# Designing a minibinder for an ASCH domain

The starting design is an 87-residue minibinder that sits against an ASCH domain-containing protein from Gammaproteobacteria, mainly through its second helix. The target sequence may be one domain of that protein.

Target: MSNALISIKPKHVANIISGKKTVELRTRSLNLPTGSKLWIYSTLPTGKVEVSTTIAFIETKPPAYIWKKHKDQICISKSEFDDYTNGRSQVTVIGLSDVKLVKKDLCLKTLRTFDTSFTPPQFFMKLTADKKIYSAFS

Starting binder: SGEDRRQLRELIRTTSAFFDALLADADESSLDELYQEIKRLLQGAPPRAVSREQRRDLQRVLAGIAEGGNTAERIRARRREFERIFA

The predicted pose of the binder on its target:
């Protein structure tokens, strides 16, 4: 039903594709229902939408709880986790399911043919029909 | 001109709202909407409204926010950097 776009570094996208990474970590809450379709822009040097996935769950808990429960699926070191979550009383994880490779070549140049001002999301972009970029994903 | 001043005020107001939302721990989609609007305003503003130096400096402040590890202390420090750009 809902569609969203996020940006993820190429190394982590590779881990999502391989199935090693089934959880994405964010410092802030998300306002999307489970079952939403999540498109993933792999940042430079890849620079394209590589993967679509389905949000299986969203969990917001203290960092220690999240690390204990999800450390094997986040695919980052403890030091990277601690640095990323520094100063947070709660962090959010997104469970990823139904990972599919995107067949279209949705590189940044192509995305900008749909919306010349398109900038990859810094946080979490909702893909609603009123956005120019929406038709790139339909 | 009046339009140049309006564009600059809108950029400043929207960027200030972005920092307010960051410090209020707003959700990711709300933050991204404000971020995208800042980028759009920067793309549309001529050099007369927002100088090359102001643009470069604001983009660096925003990039720092993107890199994670955004404690309230870091967010407030970057807000002060933003405020100095347009002082």
């Amino acid at each position: 039903m809902s569609n969203a776009l996020i940006s993820i570094k190429p190394k982590h996208v590779a881990n999502i594709i391989s199935g090693k990474k089934t959880v994405e970590l964010r410092t802030r809450s998300l306002n999307l229902p489970t079952g939403s379709k999540l498109w993933i822009y792999s940042t430079l040097p890849t620079g394209k939408v590589e993967v679509s996935t389905t949000i299986a769950f969203i969990e917001t808990k203290p960092p220690a709880y999240i690390w204990k429960k999800h450390k094997d699926q986040i695919c980052i070191s403890k030091s990277e986790f601690d640095d990323y979550t520094n100063g947070r009383s709660q962090v959010t994880v997104i469970g990823l399911s139904d990972v599919k490779l995107v067949k279209k070549d949705l590189c940044l140049k192509t995305l900008r043919t749909f919306d010349t001002s398109f900038t990859p999301p810094q946080f979490f972009m909702k893909l609603t029909a009123d956005k120019k970029i929406y038709s790139a994903f339909s | 001109s009046g339009e140049d001043r309006r564009q600059l005020r809108e950029l400043i107001r929207t960027t200030s709202a972005f920092f307010d939302a960051l410090l209020a721990d707003a959700d990711e989609s709300s933050l991204d909407e404000l971020y995208q609007e800042i980028k759009r305003l920067l793309q549309g503003a001529p050099p007369r409204a927002v100088s090359r130096e102001q643009r470069r400096d604001l983009q660096r402040v925003l990039a720092g926010i993107a890199e994670g590890g955004n404690t309230a202390e870091r967010i407030r420090a970057r807000r002060r950097e933003f405020e100095r750009i347009f002082a």

The binder's helix 2 lies along a target loop running from S117 to K126. Target F123 is surrounded by binder residues F18, E28, L31, D32 and Y35, while binder D25 forms salt bridges with target R28 and R88.

All structures and changes in binding here come from calculation, with none measured. Each round makes one or two swaps in the baseline, the best design so far.

## Round 1: E28R and Y35F

In helix 2, binder E28 forms a salt bridge with target R26, shares a backbone hydrogen bond with target S29 and rests against target R28, F123 and F124. Binder Y35 lies against target Q122 and F123. What happens if the first reverses its charge and the second loses its hydroxyl?

Computed binding goes down sharply, and the binder has no reliable placement. An arginine facing target R26 and R28 could be repelled, but the effects of the two swaps cannot be separated.

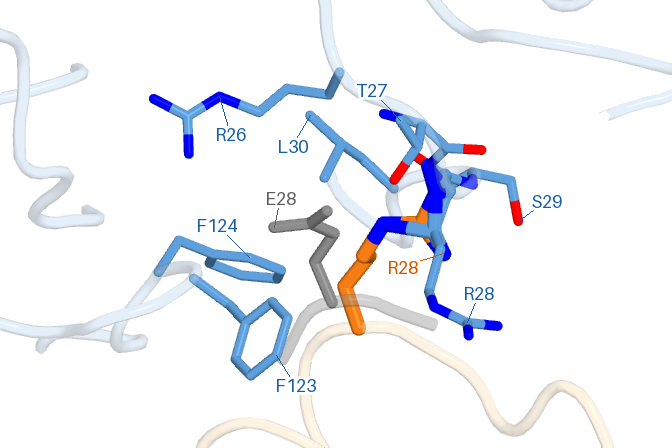
E28R near target R26, R28, S29 and F123, with the old side chain gray, the new one orange and target residues blue. Each close-up shows one of several predicted models, with close polar atoms joined by dashes; only those that persist from model to model count as bonds in the text.

## Round 2: L22E and E28W

Binder L22, in helix 1, hydrogen-bonds through its backbone to target R28, and binder E28 pairs with target R26. How does the design fare with an acid at 22 and tryptophan at 28?

The predicted loss is large, leaving the complex uncertain. Tryptophan removes the salt bridge and may crowd the site, though L22E could also contribute.

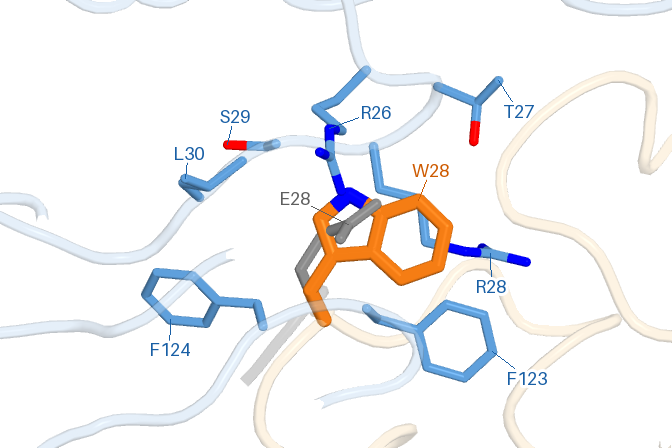
E28W beside target R26, R28, S29, F123 and F124.

## Round 3: D32L

Binder D32, in helix 2, nestles against target P121, F123 and F124 and hydrogen-bonds to the backbone of Q122 and F123. What does a hydrophobic side chain of similar size do here?

It is predicted to be strongly deleterious, and no dependable arrangement emerges. Despite the greasy neighbors, the target's backbone probably needs a polar partner, which leucine cannot supply.

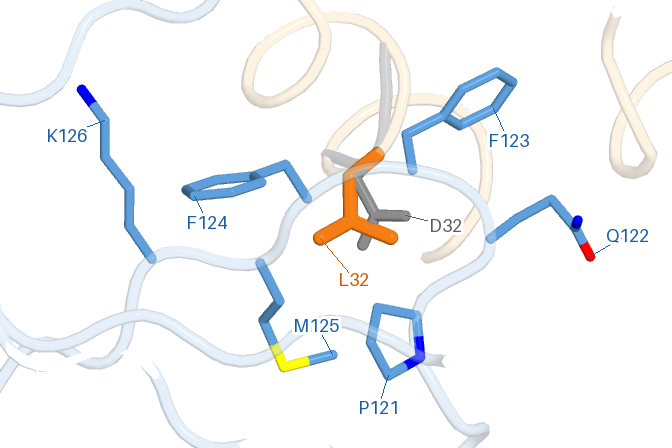
D32L, laid onto the earlier design's pose, with target P121 through K126.

## Round 4: D25R and A66V

Binder D25, in the loop before helix 2, pairs with target R28 and R88. Binder A66, in a later loop, touches target Q122. Where do arginine and valine take the design?

The variant scores below the baseline and docks differently. Binder R25 now hydrogen-bonds to target Q122 and the backbone of P120, while V66 only grazes target R28, F123 and F124. Trading the salt bridges for like charges may drive the move, though neither swap is tested alone.

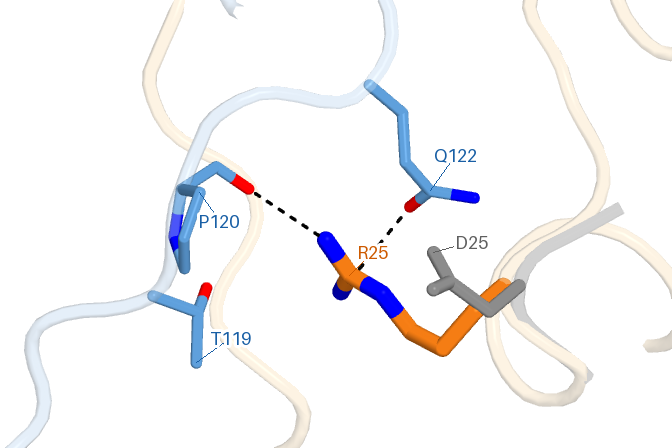
D25R near target T119, P120 and Q122, with the old binder laid onto the new pose.

## Round 5: L31H and A66V

Binder L31, in helix 2, leans on target R28 and F123, while binder A66 meets target Q122. What follows from histidine at 31 and valine at 66?

The calculation heavily disfavors the pair and cannot place the binder with confidence. A polar ring may fit against F123 less well than leucine, but valine could share the blame.

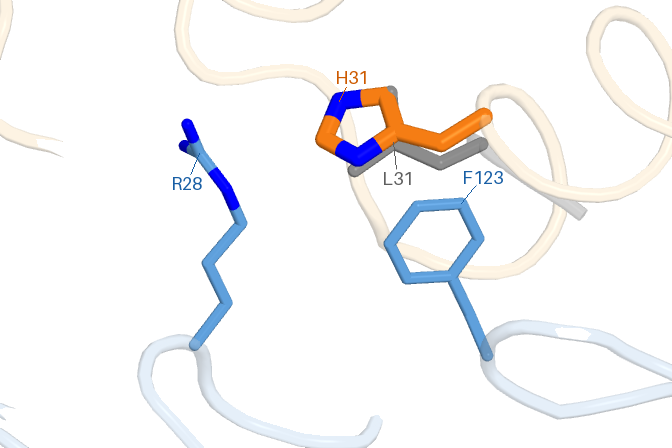
L31H with target R28 and F123.

## Round 6: Q43L

Farther along helix 2, binder Q43 rests against target S117. How does computed binding respond to leucine?

It stays about level. L43 makes no consistent contact with the target, suggesting that the glutamine's contact at this edge adds little.

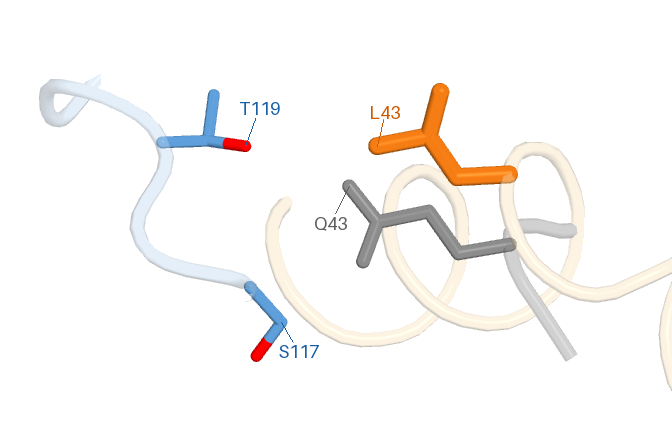
Q43L near target S117 and T119.

## Round 7: L22Q

Binder L22 bonds to target R28 through its backbone. What is the effect of a polar, uncharged side chain?

There is a predicted loss. The backbone bond survives, and binder Q36 even gains hydrogen bonds to target T119 and the backbone of P120, so the contacts do not explain the result. Leucine may help support the binder's own shape.

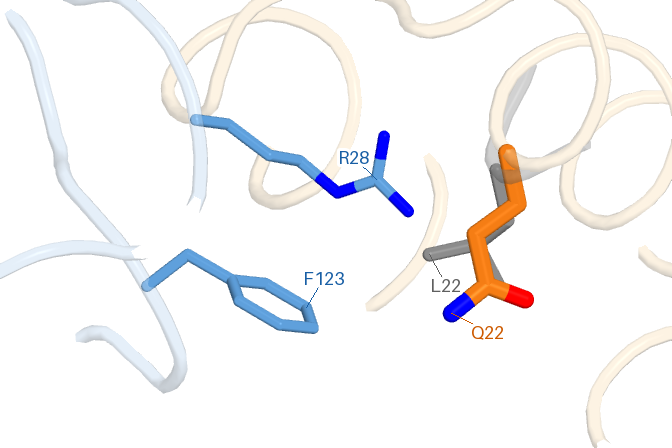
L22Q beside target R28 and F123.

## Round 8: E28G

Binder E28 has its salt bridge to target R26, its backbone bond to target S29 and contacts with target R28, F123 and F124. What if the side chain is removed altogether?

Computed binding goes up, and E28G enters the baseline. G28 keeps only the backbone bond to target S29, and binder Y35 loses its contact with F123. Perhaps the site is cramped, so relieving it outweighs the salt bridge. That would also fit the earlier losses in pairs containing arginine or tryptophan here.

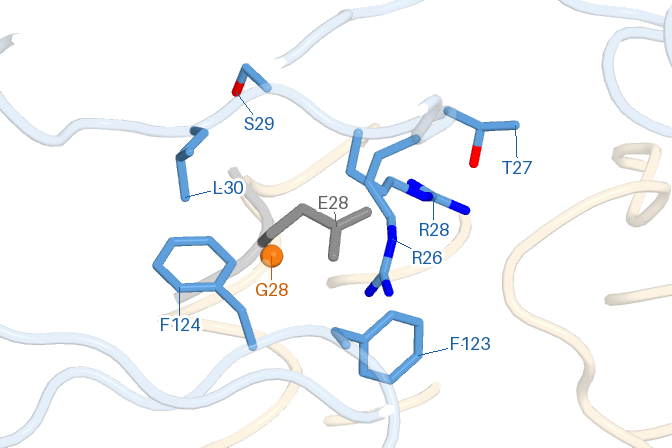
E28G with target R26, R28, S29, F123 and F124.

## Round 9: L22R

Binder L22 still offers its backbone to target R28. How does a long, positively charged replacement compare?

It is disfavored by the calculation. Binder R22 reaches target F123 but puts its charge close to target R28. Binder A26 picks up a backbone bond to that arginine, while G28 loses its bond to target S29. Repulsion may contribute, but neutral glutamine also scores lower, so losing leucine itself probably matters.

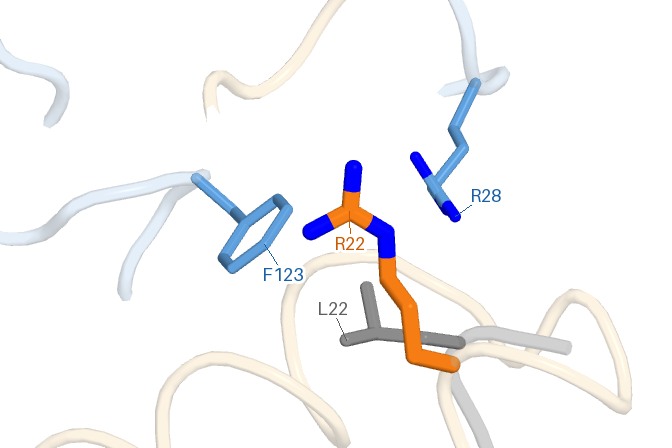
L22R alongside target R28 and F123.

## Round 10: A21R

Binder A21, in helix 1, only brushes target R28. What does arginine do at this position?

The swap is predicted to be neutral, and the baseline stands. The new side chain also just skims target R28, probably staying too far from the interface for its charge to count.

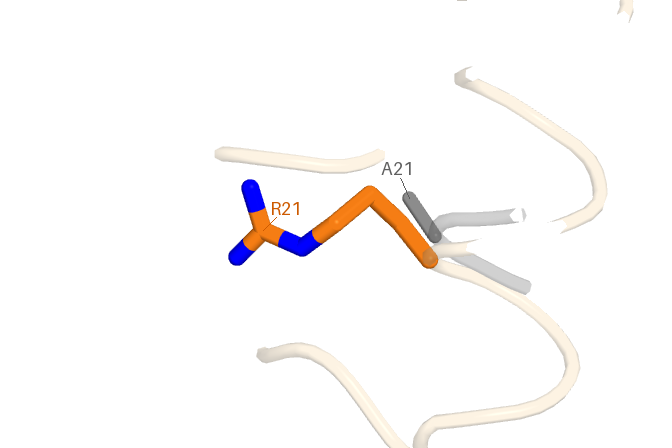
A21R, with no target residue close enough to be drawn.

## Round 11: Q36L

Binder Q36, in helix 2, hydrogen-bonds to the backbone of target T119 and lies against T119 and M125. How does leucine perform in its place?

It scores far below the baseline. L36 retains only a faint contact with M125. Binder D32 gains a bond to the backbone of target F124, but G28 loses its bond to target S29. Without glutamine's polar tip, the helix seems to settle differently.

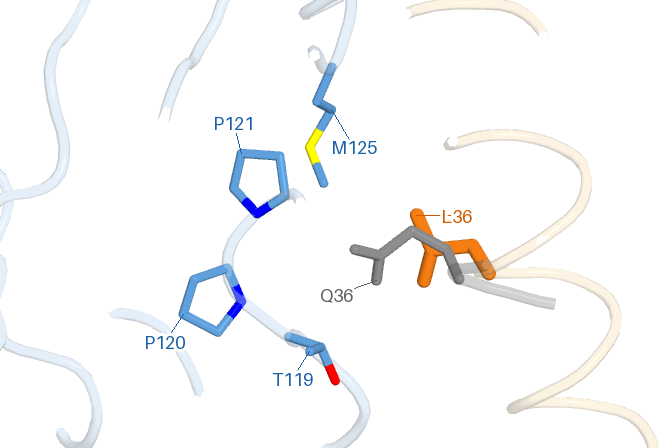
Q36L near target T119, P120, P121 and M125.

## Round 12: A66S and E67R

In the current baseline, binder loop residues A66 and E67 make only glancing contact with target Q122 and Y84, respectively. What comes of adding a hydroxyl at 66 and reversing the charge at 67?

The pair brings a predicted gain, and both swaps are carried forward. S66 hydrogen-bonds to the backbone and side chain of target Q122 and fits against Q122 and F123, while R67 still hardly meets Y84. The contacts point toward serine, but neither swap is isolated, and the charge change may also help.

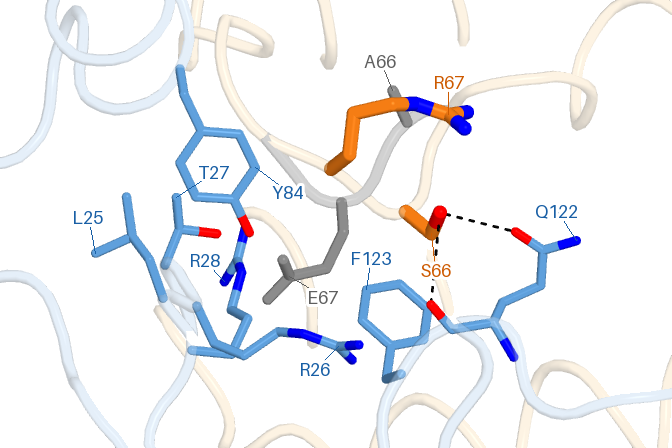
A66S and E67R with target R26, R28, Y84, Q122 and F123.

## Round 13: G28W

Binder G28 contacts the target through a backbone bond to S29. What happens when tryptophan is the only swap?

Computed binding drops steeply, and the binder's position becomes uncertain. Bulk here evidently does harm without L22E, supporting the idea that this spot has little room.

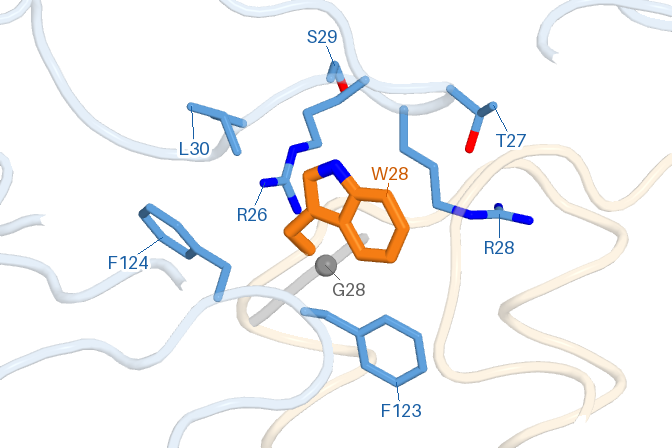
G28W among target R26, R28, S29, F123 and F124.

## Round 14: F18V and L22W

In helix 1, binder F18 presses against target F123, and binder L22 has its backbone bond to target R28. How does shrinking one while enlarging the other turn out?

The combination is predicted to be highly deleterious, with no trustworthy complex. Valine may fall short of F123, or tryptophan may disturb the packing that leucine provides. The pair does not reveal which.

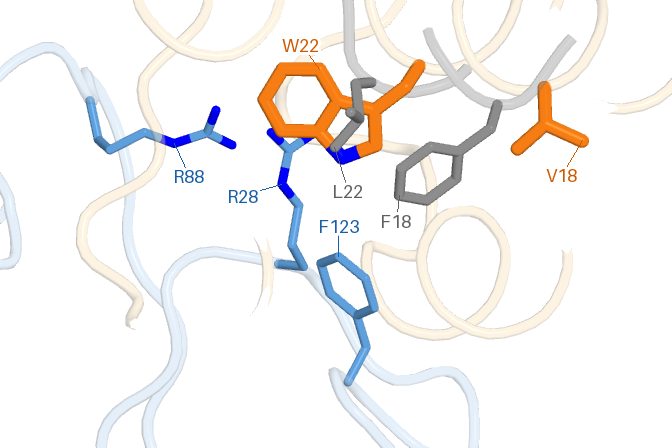
F18V and L22W, laid onto the earlier design's pose, with target R28, R88 and F123.

## Round 15: Q36R

Binder Q36 bonds to the backbone of target T119 and touches T119 and M125. What does a longer, charged side chain make of this site?

The result is a large predicted loss, and R36 finds no lasting partner. Binder S29 gains contact with target F124, and binder D32 with Q122 and the F124 backbone. However, binder G28, K39 and Q43 lose their contacts with target S29, T119 and S117, respectively. As with leucine, the helix appears to shift, suggesting that glutamine's size and neutral amide both suit the site.

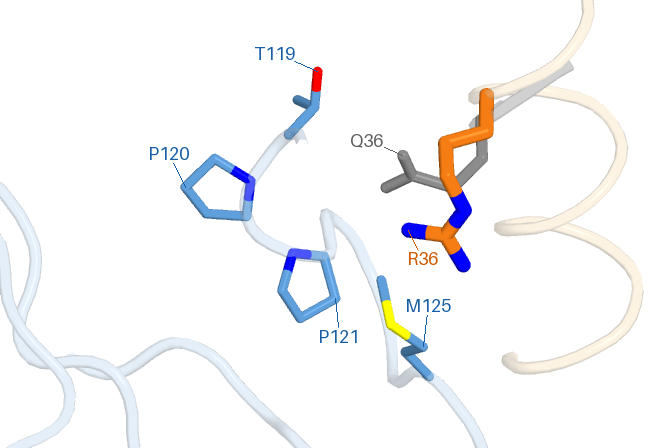
Q36R with target T119, P120, P121 and M125.

## Round 16: I65F

Binder I65, in the loop beside S66, lightly touches target F123. What difference does an aromatic ring make?

Computed binding is essentially unchanged, so the baseline keeps isoleucine. F65 lies against F123, and the backbones of binder F65 and L62 bond to target Q122, but S66 loses its bond to that residue's side chain. These changes may offset each other.

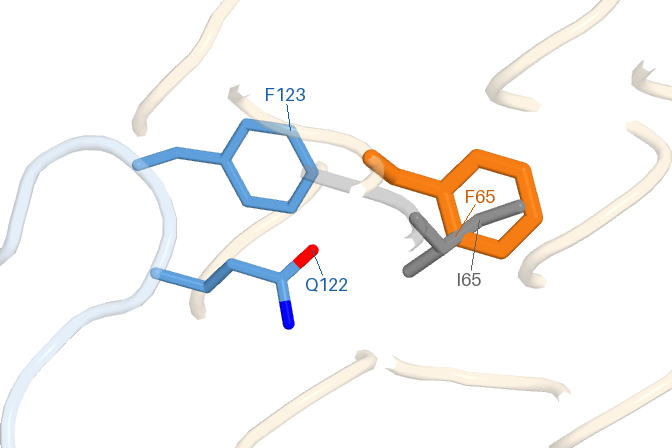
I65F next to target Q122 and F123.

## Round 17: D32Q

Binder D32 bonds to the backbone of target Q122 and F123 and contacts P121, F123 and F124. How does a longer, neutral amide compare?

It is favored by the calculation and joins the baseline. Q32 preserves those interactions and also reaches target M125. Binder Y35 regains contact with F123, although Q36 loses its hold on T119 and M125. Glutamine probably supplies the hydrogen bonds leucine cannot, without burying a charge among hydrophobic residues.

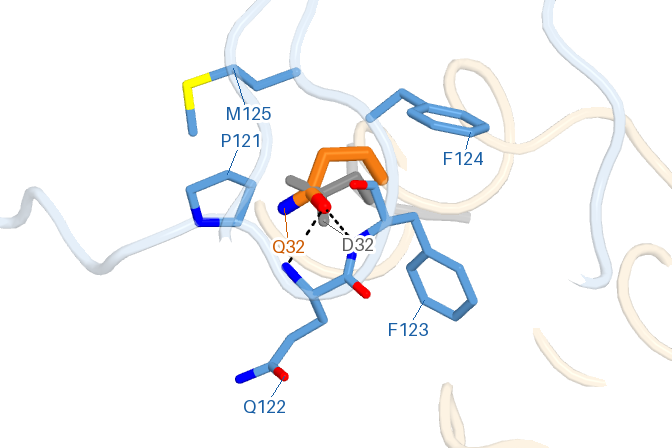
D32Q against target P121 through M125.

## Round 18: Q32S

Binder Q32 spans target P121, F123, F124 and M125 while bonding to the backbone of Q122 and F123. What happens with a small polar residue?

Serine scores far below the baseline, and the calculation settles on no clear binding mode. It is probably too short to reach the target's backbone and fill the space, so polarity alone seems insufficient.

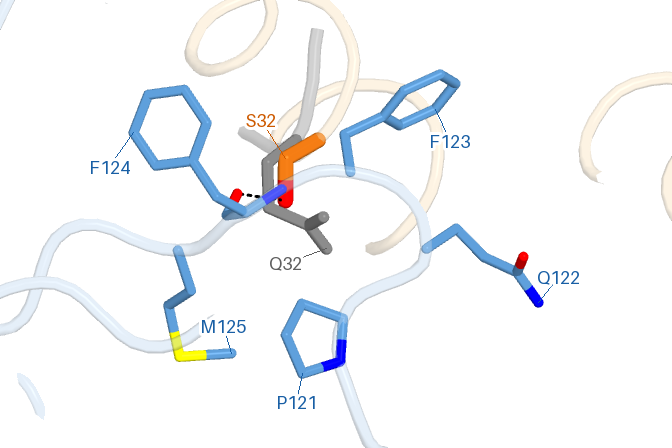
Q32S with target P121 through M125.

## The resulting design

The best design comes from round 17 and carries E28G, D32Q, A66S and E67R. Its computed binding is far above that of the start, and its interface is predicted with confidence.

Final binder: SGEDRRQLRELIRTTSAFFDALLADADGSSLQELYQEIKRLLQGAPPRAVSREQRRDLQRVLAGISRGGNTAERIRARRREFERIFA

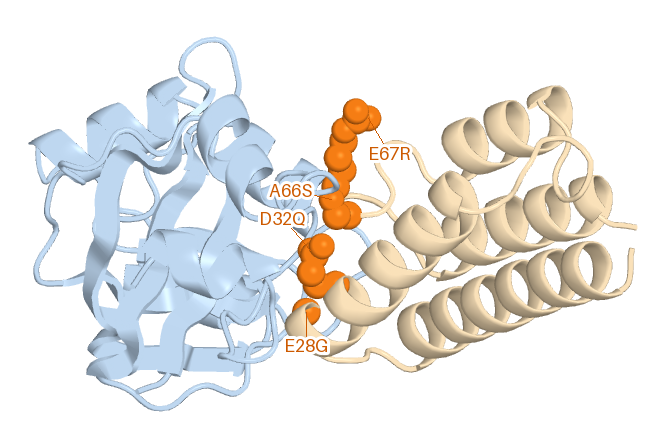
The final complex, with the target pale blue, the binder pale orange and side chains that differ from the start shown as orange spheres.

## What this target wants from a binder

The predictions favor an interface built around target Q122 and F123. Binder position 32 needs a polar side chain long enough to reach their backbone, with glutamine preferred to aspartate and both far ahead of leucine or serine. Binder F18, L31 and Y35 enclose F123, though their swaps come only in pairs. Serine at 66 adds a hydrogen bond to Q122 and is favored together with R67.

Near target R26, R28 and S29, the calculation prefers glycine at binder position 28, leucine at 22 and, less certainly, an acid at 25 to pair with target R28 and R88. Glutamine at 36 beats leucine and arginine, although its contacts fade once Q32 is present. At the edges, binder E33 pairs with target K131 and binder G69 shares a backbone bond with target Y84, both untested. Binder positions 21, 43 and 65 tolerate the swaps tried.

The predictions argue against bulk at binder position 28, a short or purely hydrophobic residue at 32, and probably positive charge close to the target's arginines.